Fitting a two-helix minibinder to a histidine kinase domain

A binder for the signal transduction histidine kinase internal region domain-containing protein of Paenibacillus oryzisoli faced a mixed surface. Helices presented aliphatic and aromatic side chains among polar ones, while loops exposed charges and backbone groups. Covering nonpolar groups is generally favorable, but polar groups stripped of water need new partners. All structures and binding effects described here were predicted by computation, and none was measured.

The target sequence was: MVVALSRLFQLGLNKGQEVTTLEKELQHVRQYLELQMFCYERLFTFEIEVSEEDLLTLPVPRIMLQPLVENSILHGFDLMDSGGLINIRVERSSDREFCMIRVRDNGSGMDASEVSSKGERSNDGGYAIGNLISRLQLYYGDRAELRLDSAPDQGVTATITLPLEGEMQHVRS

The starting binder, 63 residues long, was: DDEEIDFYIFEIYNLLKIYIQLVKKYKKSKNKDYKKEFKEFAEVFAYELIQLIKEFINFLKKR

Modelled complex:
């Protein structure tokens, strides 16, 4: 627990800056997941896999992964007693032009109606998936994508696809 | 500048959400060791939230 307290101080280090590195975003979501595992008495565990270390320096929007893992914790595992798993995998696309970040859970999943509803843009504030979609469109236009793939009892896979080249729009520089 | 303001608000909201969760866990917990840990985590997040709000105020004053 003392170690967890030290790591939680890092949650507040990025002082309103809208852009970070993928490495720092992964550190943030790891700390969030460790806290949530404690709060839910290890209902779930997680793994984070990065296939190519040079992807870690990619500039990314802050707090893009937390909404995805929150969805798994709050909704995907709500009927489970244990055995939840969240896997985060970072890979370069086969054409090597994109970074692909997949967040997968083994929870209850969603039917087609629920997938369509979750994929809608949202301006209600907070960290809902719809707000994430709106932020990605703001920063990247059509160059980035969030895709949700799910079916009942098959978990949810959320895939963020980001270009490796080019600047984010509407960011100070 | 509006995007920087929005990100300050998002960070404040995120910390506040976690703080509220920890306070709820503190109030519901009957195990004294867990209750102590939830309280200590909540105190850490309250401190970080206060520091972030001070930074936001200073940012607004410079604009």
């Amino acid at each position: 627990m003392v170690v967890a307290l030290s790591r939680l101080f890092q949650l507040g280090l990025n002082k309103g800056q809208e852009v970070t590195t993928l490495e720092k975003e992964l550190q943030h979501v790891r700390q969030y997941l460790e806290l949530q595992m404690f709060c839910y008495e290890r209902l779930f565990t997680f793994e984070i896999e990065v296939s190519e270390e040079d992807l870690l320096t990619l500039p990314v929007p802050r707090i893009m992964l937390q909404p995805l893992v929150e969805n798994s914790i709050l909704h995907g595992f709500d009927l489970m007693d244990s055995g939840g798993l969240i896997n985060i995998r970072v890979e370069r696309s086969s054409d090597r032009e994109f970074c692909m970040i997949r967040v997968r859970d083994n929870g209850s999943g969603m039917d087609a109606s629920e997938v369509s509803s979750k994929g809608e843009r949202s301006n209600d504030g907070g960290y809902a998936i719809g707000n994430l979609i709106s932020r990605l469109q703001l920063y990247y236009g059509d160059r980035a994508e969030l895709r949700l793939d799910s079916a009942p009892d098959q978990g949810v896979t959320a895939t963020i696809t980001l270009p490796l080249e080019g600047e984010m729009q509407h960011v100070r520089s | 500048d509006d995007e920087e303001i929005d990100f300050y608000i998002f960070e404040i909201y995120n910390l506040l959400k976690i703080y509220i969760q920890l306070v709820k866990k503190y109030k519901k917990s009957k195990n004294k060791d867990y209750k102590k840990e939830f309280k200590e985590f909540a105190e850490v997040f309250a401190y970080e939230l206060i520091q972030l709000i001070k930074e936001f105020i200073n940012f607004l004053k410079k604009r």

Each mutant was built on and compared with the baseline, the best design up to that point. Residues belong to the binder unless assigned to the target.

The mutant N14->L, in helix 1, scored below the starting design. Asparagine had hydrogen-bonded to target Q66, which a leucine side chain cannot do. Losing a polar partner may have mattered, but the mutant could not be placed reliably on the target.

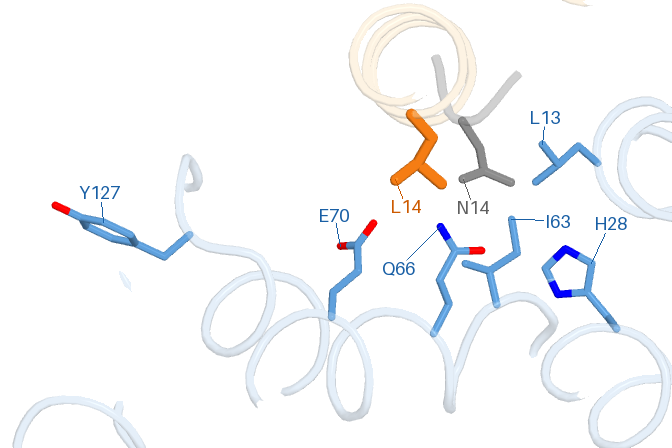
N14->L is shown near target Q66 and I63, with the old side chain gray, the new one orange and target residues blue. The close-ups each come from a single predicted structure, whose polar contacts are dashed; some don't hold up in repeat predictions, and the text doesn't count them.

With Y34->R, in helix 2, computed binding went up sharply, and this mutant became the baseline. Tyrosine had simply rested against target F38. Arginine kept that contact, hydrogen-bonded to the same residue's backbone and formed a salt bridge with target E41. Its long stem and charged tip apparently suited a spot where an aromatic ring adjoined an acid.

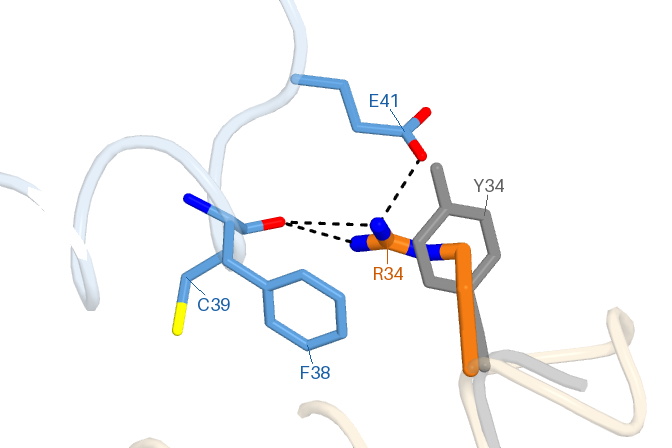
Y34->R is shown with target F38, C39 and E41.

Combining E3->K, L15->F and F41->W lowered computed binding. In helix 1, K3 added target H170 to its contact with target L138, and position 15 moved from target L13 to G12. In helix 2, F41 had touched target M1, L5, L35 and F38, whereas tryptophan met only target A4 and L35. The larger ring may have fitted poorly, though its effect was not isolated.

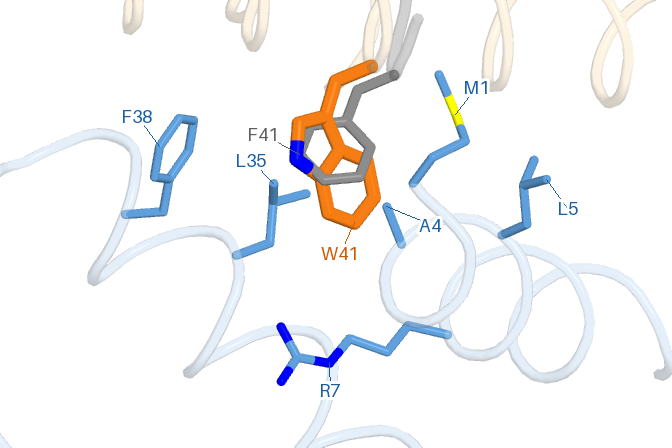
F41->W is shown among target M1, A4, L5, L35 and F38.

The mutant carrying N14->R, F41->L and F45->Y scored far below the baseline. R14 still hydrogen-bonded to target Q66 and also reached target I63 and Y127. L41 lost target L35, while Y45, a turn farther along helix 2, touched it along with target L5 and F9. The new contacts evidently did not compensate, but no single mutation could be blamed.

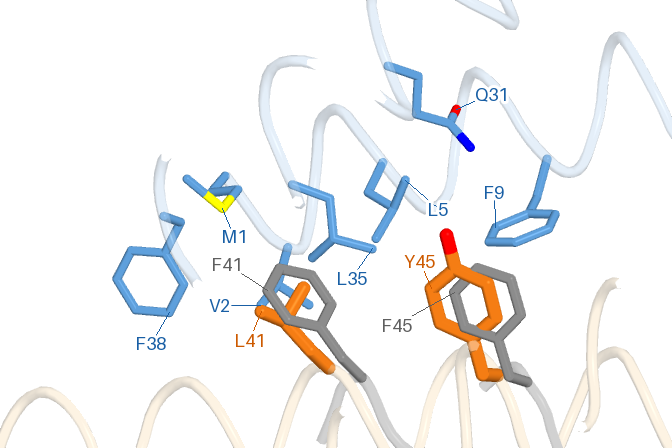
F41->L and F45->Y are shown with target L5, F9, L35 and F38.

Computed binding fell steeply with I18->S. Isoleucine, in helix 1, had lain against target Y32, and the serine mutant had no dependable docked arrangement. A small hydroxyl side chain probably could not replace the nonpolar cover for that ring.

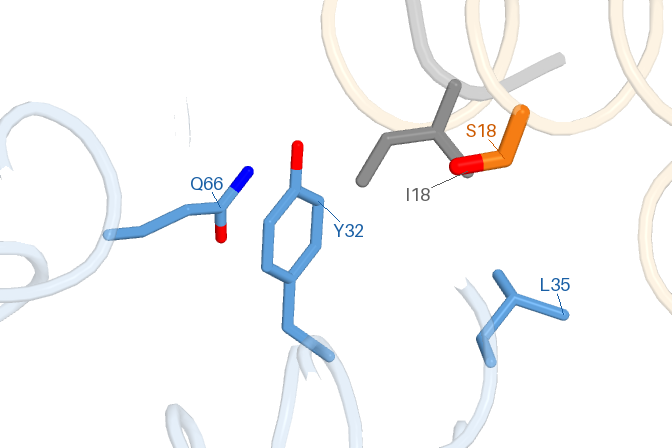
I18->S is shown beside target Y32, L35 and Q66.

E4->D, near the start of helix 1, scored below the baseline. Glutamate had touched target R172 while lying near the like charge of target E18. The shorter aspartate lost the arginine contact but stayed near the acid, plausibly keeping the repulsion without the compensation.

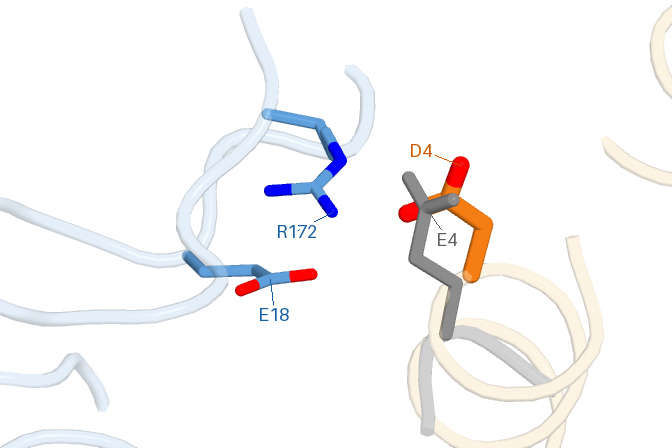
E4->D is shown with target E18 and R172.

Together, D6->A, E11->D and N14->L sent computed binding down. A6 lost marginal contacts with target Y127 and N131. D11 preserved the salt bridge to target R62 and bonded to the backbone of target K15 and G16, while L14 traded the hydrogen bond with target Q66 for contact with target I63. The whole binder also shifted, obscuring the individual effects.

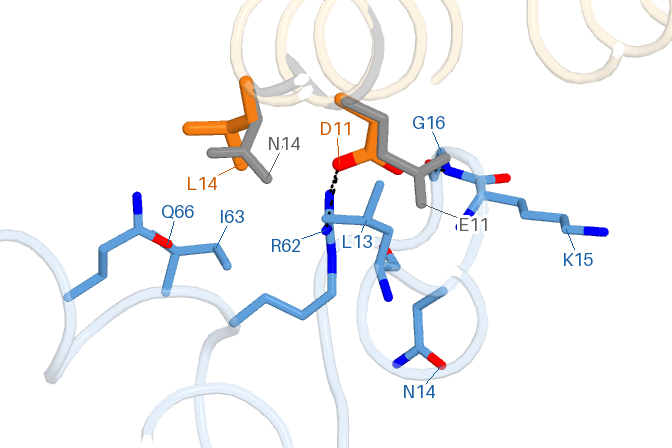
E11->D and N14->L are shown near target K15, G16, R62, I63 and Q66, with the old binder laid onto the new pose.

The helix 1 mutant F7->A scored below the baseline. The ring had leaned on target E18 and R135. Alanine instead touched target G16 and made a backbone hydrogen bond to target R62, while nearby F10 lost target A128 and N131. A methyl group seemed too small to maintain the local packing.

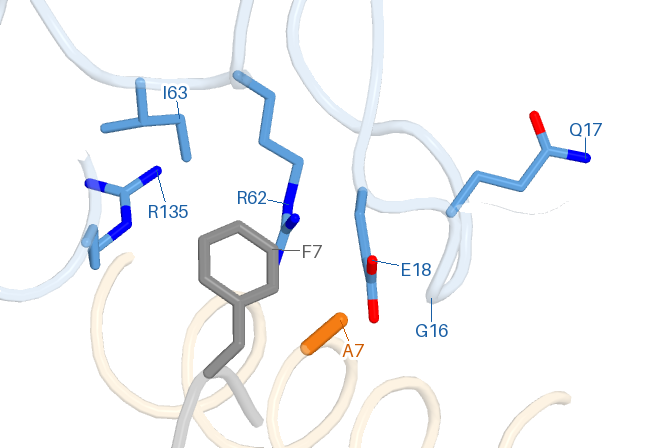
F7->A is shown with target G16, E18, R62 and R135.

R34->S brought computed binding down. Serine only grazed target F38 and made neither the backbone hydrogen bond nor the salt bridge to target E41, supporting the inference that reach and positive charge mattered here.

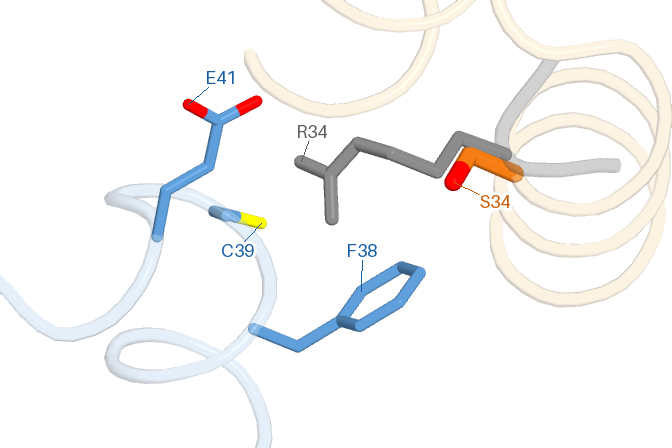
R34->S is shown beside target F38, C39 and E41.

E3->V scored above the baseline and was carried forward with R34. Both side chains touched target L138, but valine was presumably the better neighbor for a leucine, and it removed an acid from an acidic stretch of the binder. F7 gained target G16 and Q17. N14 lost its hydrogen bond to target Q66, so that bond appeared dispensable.

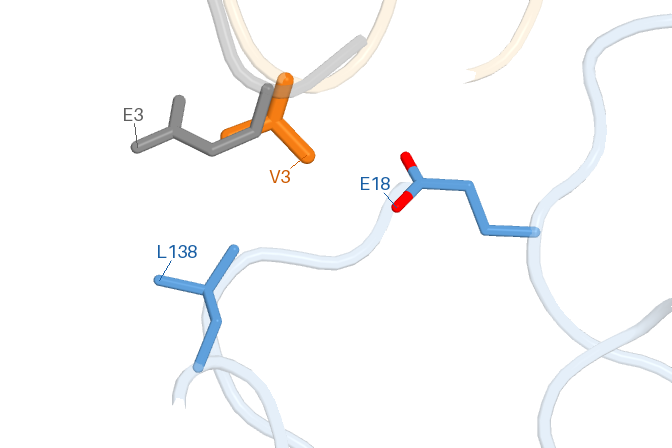
E3->V is shown with target E18 and L138.

F59->L left computed binding essentially unchanged and was not kept. Near the end of helix 2, phenylalanine had only brushed target R172, and leucine made no lasting contact, so there was probably little to lose.

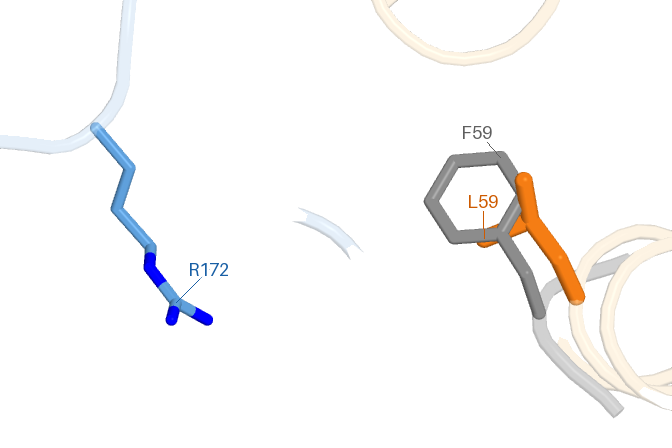
F59->L is shown near target R172.

A mutant with F7->L, F10->Y and L52->T scored below the baseline. L7 retained target E18 and R135 but gave up target G16, Q17, R62 and I63. Y10 lost target N131, and T52, in helix 2, added a hydrogen bond to target K15. Reduced packing along helix 1 was a plausible cause, although the mutations were not separated.

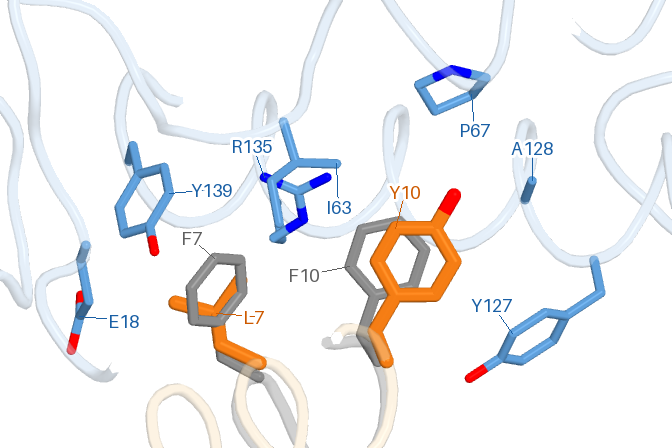
F10->Y and F7->L are shown with target E18, I63, Y127, A128 and R135.

Computed binding dropped greatly with E4->S, F10->I and Y13->V. S4 hydrogen-bonded to target E18 but surrendered a salt bridge to target R172. F10 had spanned target I63, Y127, A128 and N131, whereas isoleucine hardly reached the surface, and V13 lost target Y127. Short, branched side chains likely could not stand in for the rings, though the serine may have contributed.

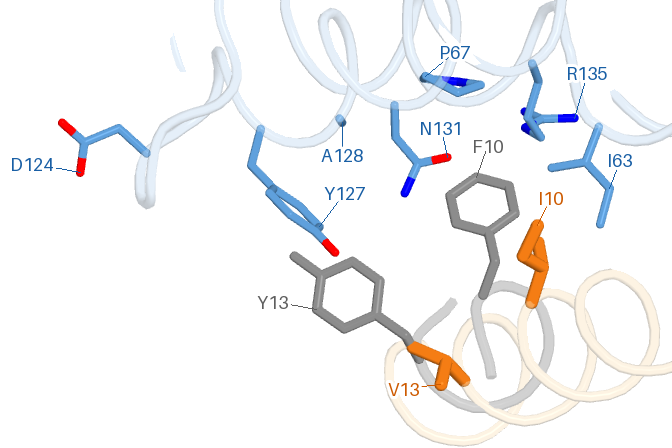
F10->I and Y13->V are shown with target I63, Y127, A128 and N131.

The combination E4->R, Y8->F and F45->Y raised computed binding and became the baseline. R4 gave up the salt bridge to target R172, but removed the like-charge pairing with target E18 and hydrogen-bonded to the backbone of target G16 and S173. F8 stayed against target G16, and Y45 exchanged target L8 for L11 while keeping target L35. Relief of repulsion was a reasonable explanation, but the gain belonged to the set.

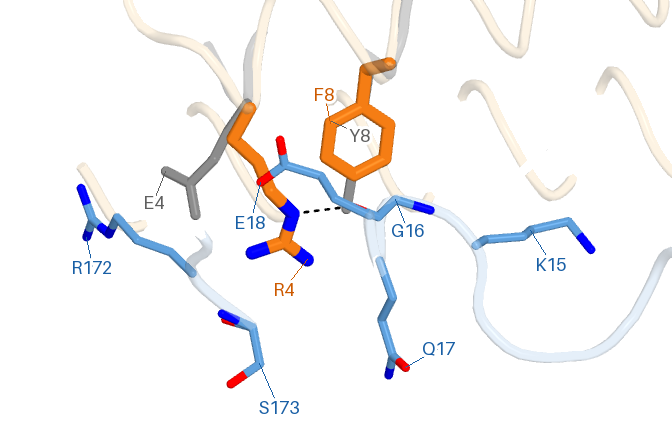
E4->R and Y8->F are shown with target G16, E18, R172 and S173.

V44->I scored about level with the baseline, which was retained. Valine, in helix 2, had contacted target L8, while isoleucine only skimmed target L8 and L11. The extra carbon apparently offered nothing useful.

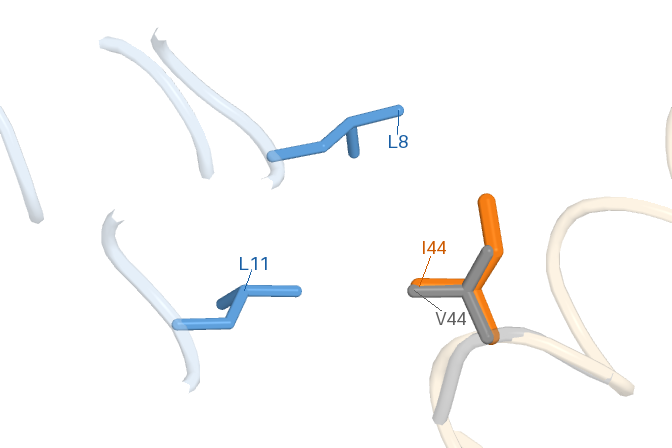
V44->I is shown beside target L8 and L11.

On its own, F7->L lowered computed binding. Leucine again held target E18 and R135 while losing target G16, Q17, R62 and I63. Taken with the alanine mutant, this suggested that the site needed the breadth of a ring as well as nonpolar character.

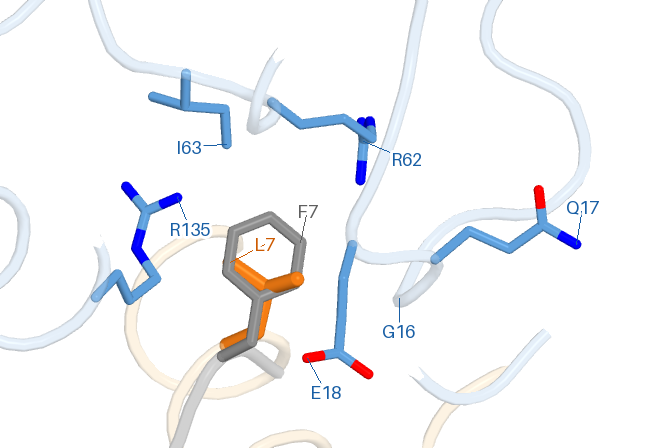
F7->L is shown among target G16, Q17, E18, R62, I63 and R135.

The mutant bearing Y13->R, Q21->L and E48->K scored far below the baseline. R13 still touched target Y127, but L21 replaced a hydrogen bond to target Q36 with contact to target C39. In helix 2, K48 lost the salt bridge to target K15 and moved from target L11 to L8, bonding to its backbone. The charge reversal and lost amide were both plausible causes, neither tested alone.

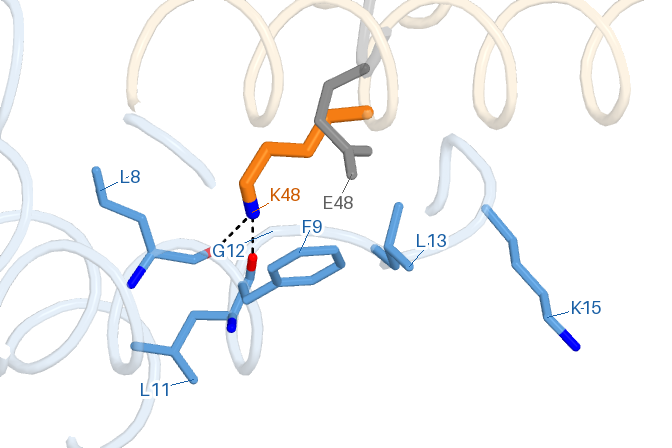
E48->K is shown with target L8, L11 and K15.

The best design overall carried E3->V, E4->R, Y8->F, Y34->R and F45->Y. It scored far above the start, with a confidently predicted interface.

Its sequence was: DDVRIDFFIFEIYNLLKIYIQLVKKYKKSKNKDRKKEFKEFAEVYAYELIQLIKEFINFLKKR

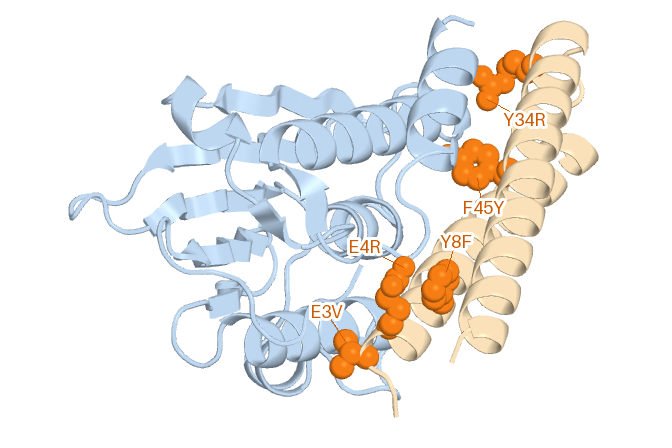
The whole final complex is shown with the target pale blue, the binder pale orange and side chains that differ from the start as orange spheres.

Along helix 1, the predictions favored a nonpolar V3 beside target L138, an aromatic F7 between the target's G16 to E18 loop and R135, and a hydrophobic I18 against target Y32. In helix 2, they favored a long, positive R34 beside target F38 and E41. Evidence from combined mutations more tentatively supported R4 near the target's loop backbone, the rings of F10, Y13 and F41, an amide at Q21 and an acid at E48. Salt bridges from E11 to target R62 and from K17 to target E70 were present in both the starting and best designs, but were not tested alone. The predictions argued against shrinking positions 7, 18 or 34, putting leucine at position 14 or placing a short acid near target E18, and were indifferent to the conservative changes at positions 44 and 59.